# Designing a minibinder for an edge strand and helix of a radical SAM protein

How can a small protein cover a surface where greasy side chains, acidic groups and polar backbone lie close together? Burying hydrocarbon is generally favorable, but a polar group that loses its water needs a new partner. This is the problem posed by the target, a radical SAM protein from Candidatus Enterovibrio luxaltus, of which the sequence here may be one domain.

Target sequence: MEVKSLTLDKVQAMKEIGVTHPRFGLQTFNQEWRNNFNLTASIEQIKSASKILNDNFDYVSFDILYGMNGQSIEEMEIDLEQVISLNTSNIDIYPIDNVMT

Starting minibinder, 78 residues: PSKMEVFEMAKAQFLKEAGESDPDRYRARTSKDAVYLYDGNGNFLLSIEKSKGYSEAEMNEVYYRLLLRAMLGFYRQQ

Structure prediction before any mutation:
Amino acid sequence: MEVKSLTLDKVQAMKEIGVTHPRFGLQTFNQEWRNNFNLTASIEQIKSASKILNDNFDYVSFDILYGMNGQSIEEMEIDLEQVISLNTSNIDIYPIDNVMT
Amino acid sequence: PSKMEVFEMAKAQFLKEAGESDPDRYRARTSKDAVYLYDGNGNFLLSIEKSKGYSEAEMNEVYYRLLLRAMLGFYRQQ
């Protein structure tokens, strides 16, 4: 699920059908890579969505991409620090080949 | 030494330099599919799922570095 589409109505519907471990795509906090992948949610929208999720679920997971051409390990570590600041329970790290192929 | 042993050594050194006397302030576990971080009381803090698609050695090194960064993030928040 993409964070830009998250609403309180959708969160309540998820709870009613018994979702307990929501998983959301974040991919990266690096604005250049977000632009390259046409990821339209802003960092502010991501932070707002994460607060809604944390208020409604005990376990939240975000997806983070790695292995972009030219990405350093330090850039990946910065993305990790950013997602930790969202107070998430799990990070699922995916190689870009699994997403783009 | 194993990647977990390297992580434990780095954790212990960081905590000692920060003035923390308990090297077990944070604990880590690993499984086939994820690495896990707990506080010293056994409370779950964070998991990082291991992805397929790169060599196991490359992924294990990345995951233990990320786990150390996660631990440092939690420590700084307290």

All structures here come from models, and every effect on binding is predicted by evaluating those modelled interfaces, not measured. Each trial is compared with the parent sequence, meaning the best design so far.

## The strand and its surroundings

What happens with Q to R at position 77, in the binder's second helix? Predicted binding is improved. The starting design has no reliable placement on the target, whereas the variant settles into a pose with R77 hydrogen bonded to target N87. Arginine's long reach and hydrogen-bond donors plausibly help secure this arrangement. The variant becomes the parent sequence.

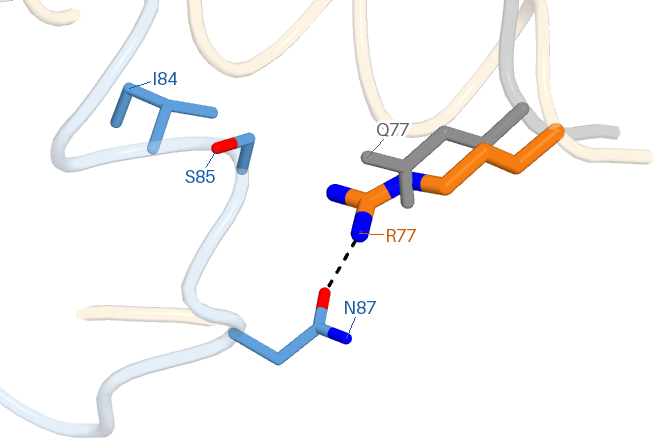
Q to R at binder position 77 near target I84, S85 and N87, with the old side chain gray, the new one orange and target residues blue. These views use one predicted model apiece and draw its polar contacts as dashes; only those that persist from model to model count as bonds in the text.

What follows from L to M at position 45, E to S at position 49 and L to E at position 66? The variant is a far poorer predicted binder, with no dependable pose. In the parent's third strand, L45 grazes target T88, while E49 lies against target N90 and pairs its backbone with target I91 and I93. The binder's helical L66 nestles against target L80, I84 and I93. Placing a charge in that greasy patch is a likely cost, though this trial cannot separate the substitutions.

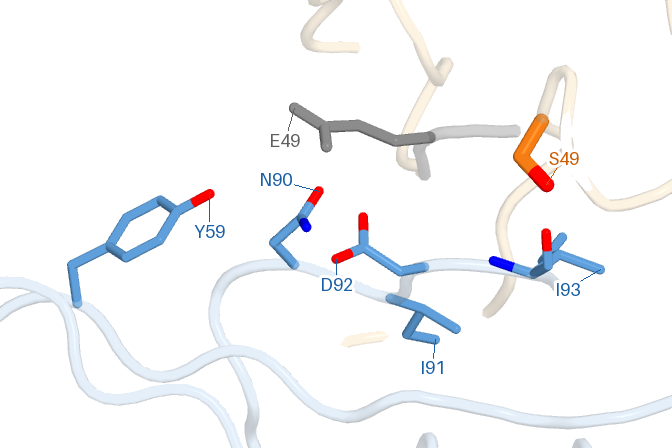
E to S at binder position 49, overlaid on the parent's pose, with target Y59 and N90 to I93.

How does I to P at position 48 fare? It is computed to be strongly unfavorable, and the pose becomes uncertain. Binder I48 only brushes target N90, I91 and I93, but it sits between residues whose backbones pair with the target strand. Proline lacks an amide hydrogen and restricts the backbone, so it probably distorts that pairing.

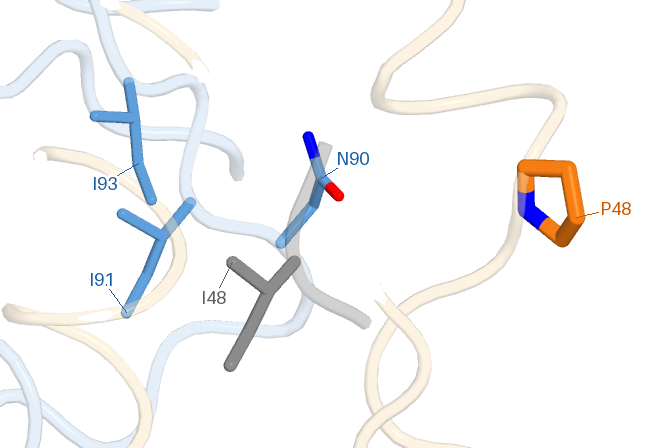
I to P at binder position 48, overlaid on the parent's pose, with target N90, I91 and I93.

What about L to D at position 46, S to A at position 51 and L to N at position 66? Predicted binding is reduced, and the model cannot place the variant reliably. Binder L46 rests on target T88, N90 and I91, and loop residue S51 touches target Y94 and makes a backbone hydrogen bond with target I93. Turning both L46 and L66 polar plausibly gives up hydrophobic burial, but no single substitution can be blamed.

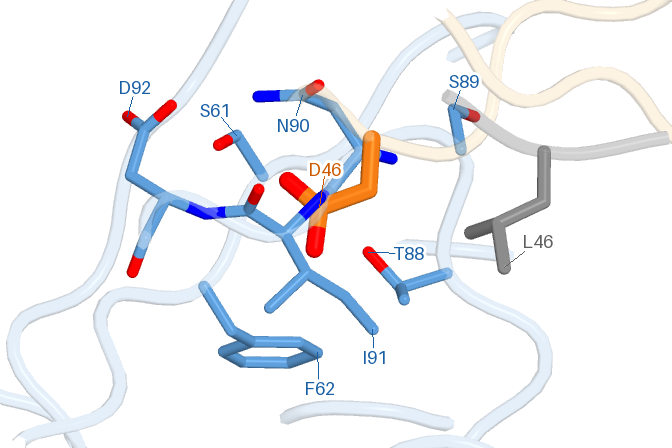
L to D at binder position 46, overlaid on the parent's pose, with target S61, F62 and T88 to D92.

What does E to L at position 49 do alone? It is predicted to be harmful, leaving no well-defined pose. Binder E49 lies near the like charge of target D92, so removing its charge might seem attractive, and leucine can still make backbone hydrogen bonds. The contacts do not explain the loss.

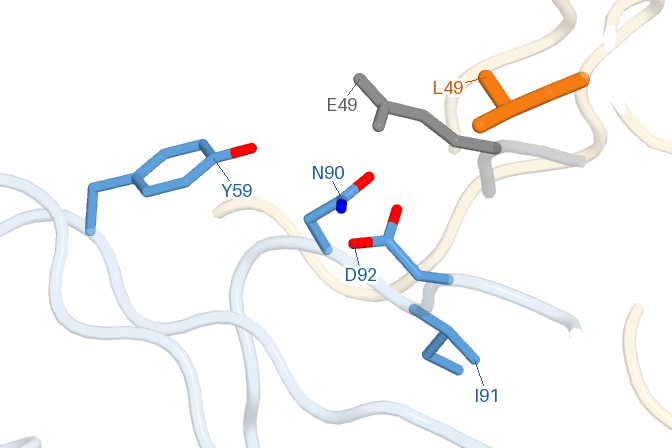
E to L at binder position 49, overlaid on the parent's pose, with target Y59, N90, I91 and D92.

And E to L at position 49 together with S to N at position 47 and R to Q at position 65? This too is a poorer predicted binder without a settled pose. In the parent, binder S47 pairs with the backbone of target S89 and I91 and hydrogen bonds to target N90, while helical R65 forms a salt bridge with target E77. Glutamine cannot supply that charge, but the leucine is unfavorable by itself, so the other effects remain unknown.

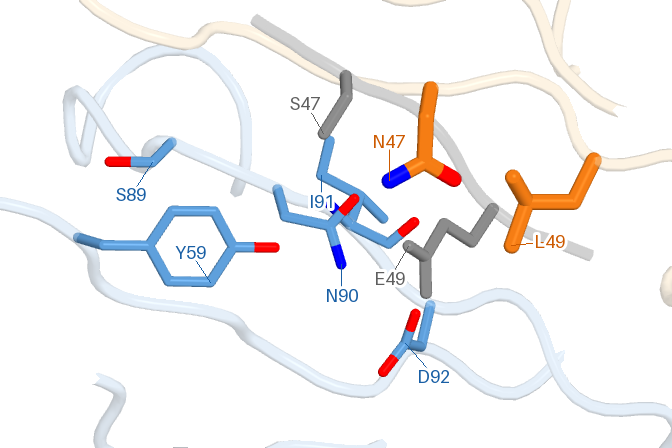
E to L at binder position 49 and S to N at position 47, overlaid on the parent's pose, with target Y59 and S89 to D92.

How does the strand respond to S to Y at position 47? Predicted binding is sharply reduced, and no reliable pose remains. Serine fits a small hydroxyl beside the paired backbones, within reach of target S89 and N90. Tyrosine carries its hydroxyl much farther out on a bulky ring, which probably disrupts this close fit.

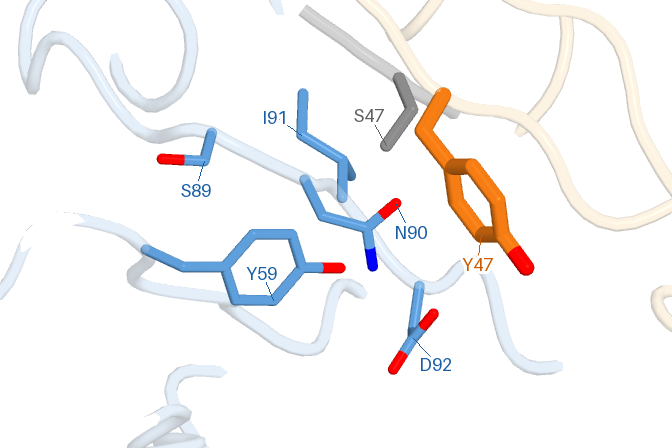
S to Y at binder position 47, overlaid on the parent's pose, with target Y59 and S89 to D92.

## The binder's loop and helices

What comes of Y to F at position 54, A to G at position 70 and R to K at position 77? The combination is computed to be very unfavorable, with no clear placement. Binder Y54 lies against target Y66, I93, Y94 and P95 and hydrogen bonds to the Y94 backbone, which phenylalanine's side chain cannot do. Binder A70 skims target I84, and glycine may loosen its helix, while lysine may not reproduce R77's bond to target N87. Any of these could contribute.

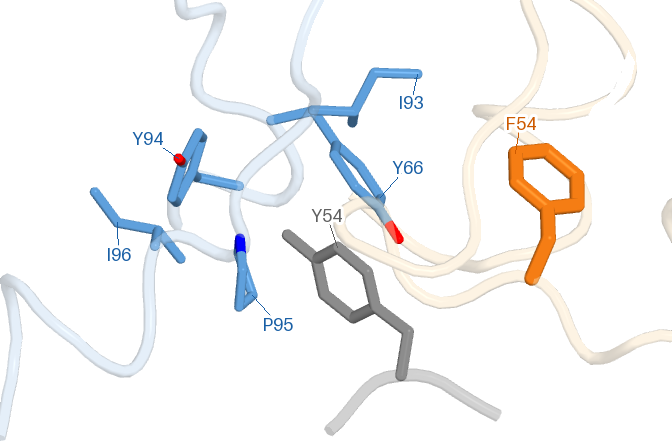
Y to F at binder position 54, overlaid on the parent's pose, with target Y66 and I93 to I96.

What is the effect of L to K at position 66? The variant is a much poorer predicted binder and has no trustworthy pose. This substitution isolates the leucine that fits among target L80, I84 and I93. Variants carrying glutamate, asparagine or lysine here all fare worse, suggesting that the patch needs a hydrophobic partner.

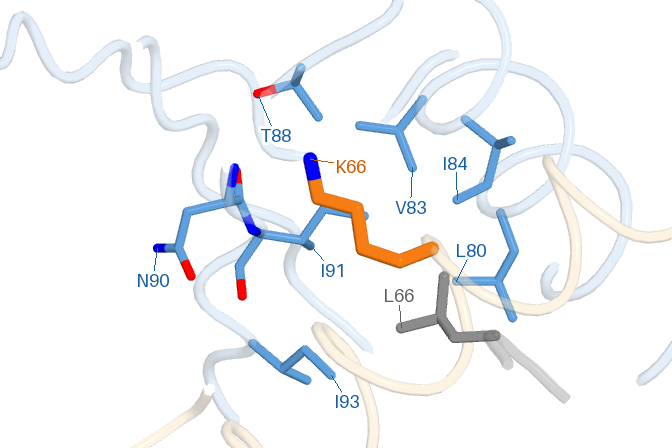
L to K at binder position 66, overlaid on the parent's pose, with target L80, V83, I84, T88, N90, I91 and I93.

What happens with K to P at position 3, L to M at position 15 and G to S at position 53? Predicted binding is greatly improved. Positions 3 and 15, in the binder's first helix, make no lasting target contact before or after. Loop residue G53 makes none either, and its replacement only grazes target D97.

The larger change is a shift in pose. Binder L45 now pairs with the backbone of target I91, F44 meets target N90, and L46 leaves target T88 and gains I93. Binder S47 gives up target S89 and pairs with I91 and I93. The substitutions may act indirectly through the binder's shape, but their own contacts do not explain the gain, and none can be credited alone. This variant becomes the parent sequence.

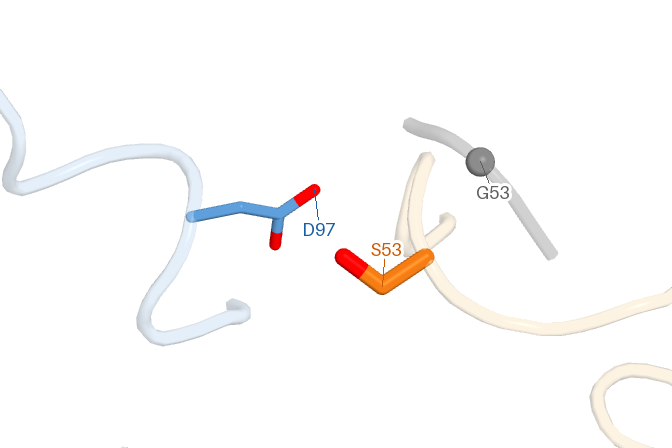
G to S at binder position 53 beside target D97, with the parent overlaid on the variant's pose.

## Along the target's helix

What does E to I at position 61 change? Predicted binding is essentially unchanged. Binder E61, in the second helix, touches target I73, whereas isoleucine finds no steady contact. Binder V62 loses target I73 and M76, and Y54 loses M76, while I48 gains target I93. These contacts near the start of the target's helix appear to be negotiable.

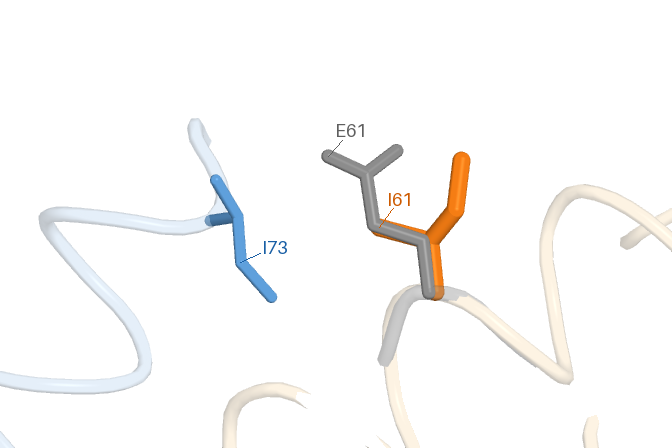
E to I at binder position 61, with target I73.

How does R to N at position 69 compare? It is predicted to be harmless, with no clear gain. Both residues lie against target E77, L80 and E81, and the salt bridge to E81 becomes a hydrogen bond. Binder E49 also gains contact with target D92. A neutral polar partner seems sufficient for E81.

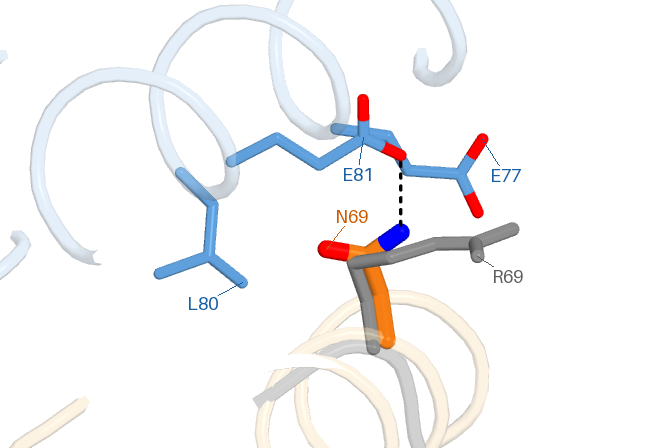
R to N at binder position 69, with target E77, L80 and E81.

What results from L to Y at position 45, I to Y at position 48 and F to P at position 74? Predicted binding is greatly reduced, and the pose is no longer dependable. Binder L45 pairs with target I91, I48 lightly touches target I93, and F74 covers target I84. Larger rings could crowd the strand and proline could break the binder's helix, but their shares cannot be separated.

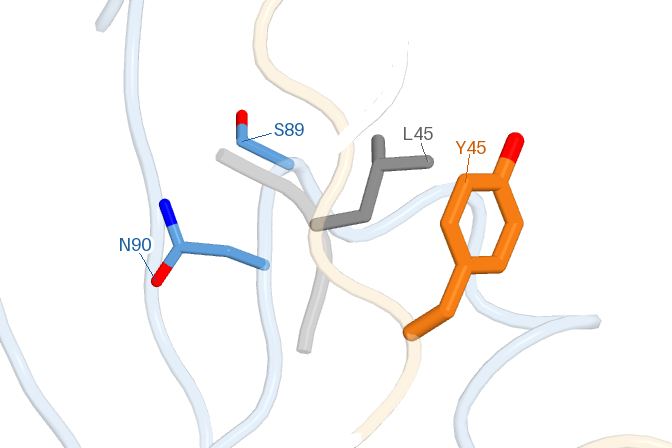
L to Y at binder position 45, overlaid on the parent's pose, with target S89 and N90.

What about M to L at position 59? It is computed to be strongly unfavorable. Binder M59, in the second helix, rests against target Y66, while leucine has no steady target contact. Binder Y54 also loses target M76, though that loss is tolerated with isoleucine at position 61. The likelier explanation is that methionine's long, flexible side chain reaches the aromatic ring where branched leucine cannot.

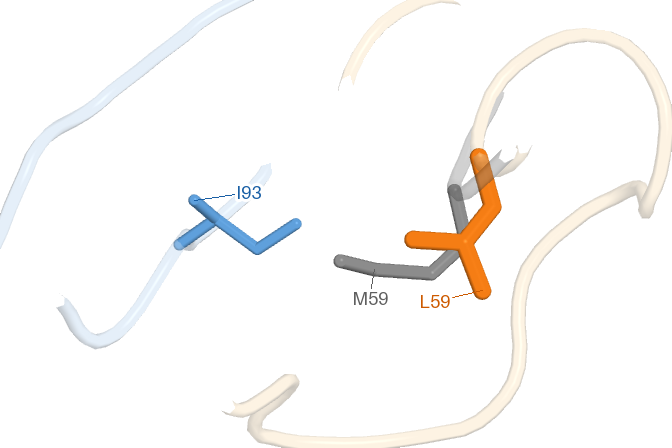
M to L at binder position 59, with target I93 and the parent overlaid on the variant's pose.

## Around target Y66 and D92

How do Y to R at position 54, G to F at position 73 and F to Y at position 74 fare together? Predicted binding stays about the same. Arginine only skims target Y66, G67 and M76, where the binder's tyrosine sits snugly. Binder position 73 goes from grazing target I84 to covering L80, E81 and I84, and position 74 keeps its contact with I84.

Elsewhere, binder F44, I48 and E49 gain contacts along the target strand, while L46 and L66 lose target I93 and R69 loses its salt bridge. Gains and losses may cancel, and the parent sequence is retained.

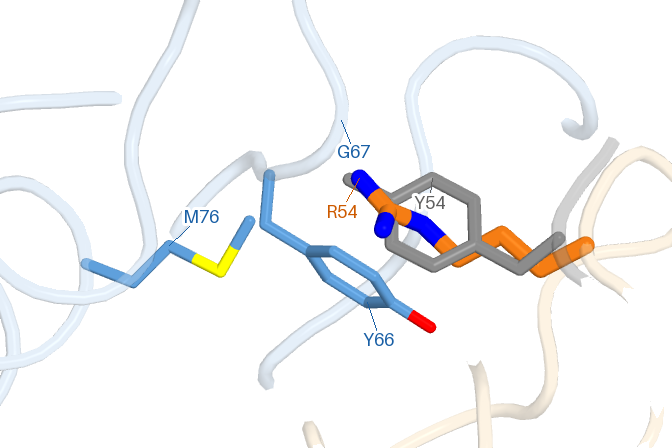
Y to R at binder position 54, with target Y66, G67 and M76.

What follows from A to V at position 28, E to A at position 49 and R to K at position 69? The set is predicted to be neutral. Position 28, in the binder's first strand, stays out of contact, and lysine preserves the salt bridge to target E81. Alanine gives up a hydrogen bond to target N98 and removes the like charge near target D92, yet keeps the backbone bonds to target Y66 and I93 and the contact with Y94. In this pose, position 49 seems to contribute mainly through its backbone.

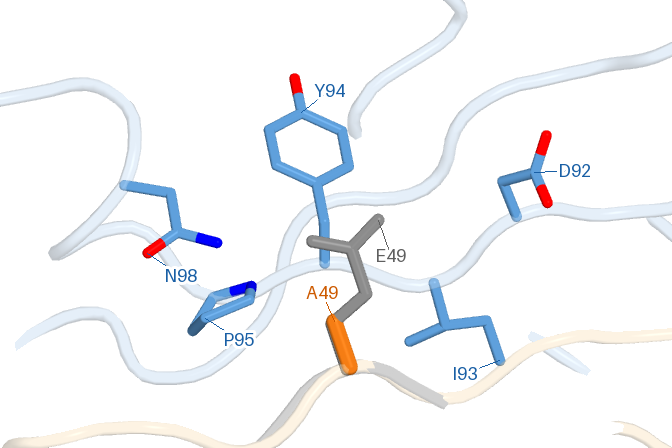
E to A at binder position 49, with target D92 to P95 and N98.

And L to I at position 45, E to Q at position 49 and R to I at position 77? Predicted binding is again about unchanged. Binder I45 keeps the backbone pairing with target I91, and Q49 hydrogen bonds to target D92 as well as N98. Binder I77 still touches target I84 and N87 but lacks arginine's bonds to the backbone of target I84 and T88. Relief near D92 may offset that loss, or both may matter little in this pose.

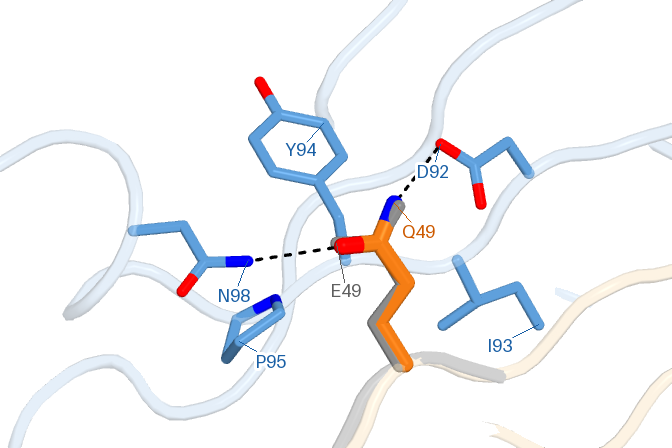
E to Q at binder position 49, with target D92 to P95 and N98.

What does Y to K at position 54 do alone? It is predicted to be harmless, though no improvement. Lysine keeps contact with target Y66, probably through its hydrocarbon stem, but loses G67 and M76. Binder V62 loses target I73, and E49 gains target D92. As the arginine variant also suggests, this pose does not seem to require a ring at position 54.

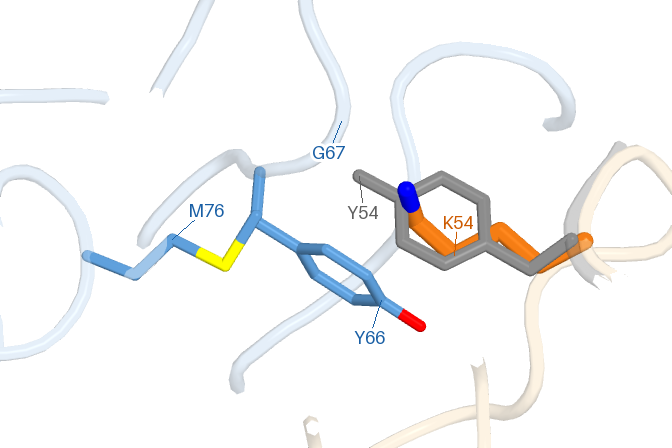
Y to K at binder position 54, with target Y66, G67 and M76.

## What this target wants

The best design carries Q to R at position 77, K to P at position 3, L to M at position 15 and G to S at position 53. It is a far better predicted binder than the start, with a confidently modelled interface.

Final sequence: PSPMEVFEMAKAQFMKEAGESDPDRYRARTSKDAVYLYDGNGNFLLSIEKSKSYSEAEMNEVYYRLLLRAMLGFYRRQ

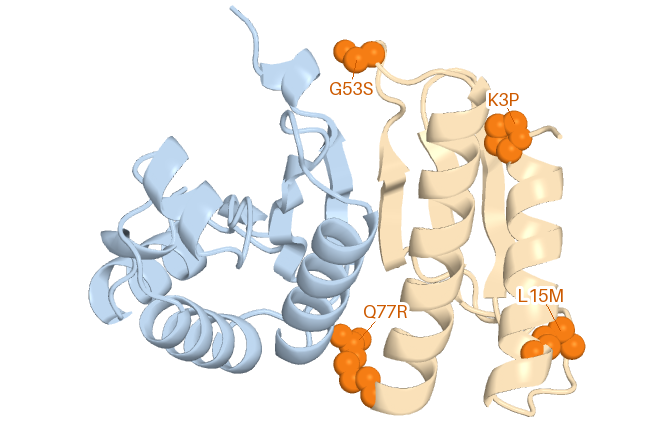
The whole final complex, with the target pale blue, the binder pale orange and side chains that differ from the start as orange spheres.

The predictions favor a binder strand whose positions 45, 47 and 49 pair with the backbone of target I91 and I93, with a small polar residue at 47 and L46 alongside. They also favor hydrophobic cover from the binder's helix: leucine at 66 against target M76, L80 and I93, methionine at 59 against target Y66, and an aromatic residue at 74 over target I84.

Around this core, binder R65 meets target E74 and E77, although its contribution is never isolated. Position 69 accepts arginine, lysine or asparagine opposite target E81. Arginine at binder position 77 is predicted to help early, while the final pose tolerates the alternatives tried at 49, 54, 61 and 77, some only in combination.

The predictions argue against leucine at 59 and, from trials in the earlier pose, against proline at 48, a bulky ring at 47, leucine at 49 and charged or polar side chains at 66.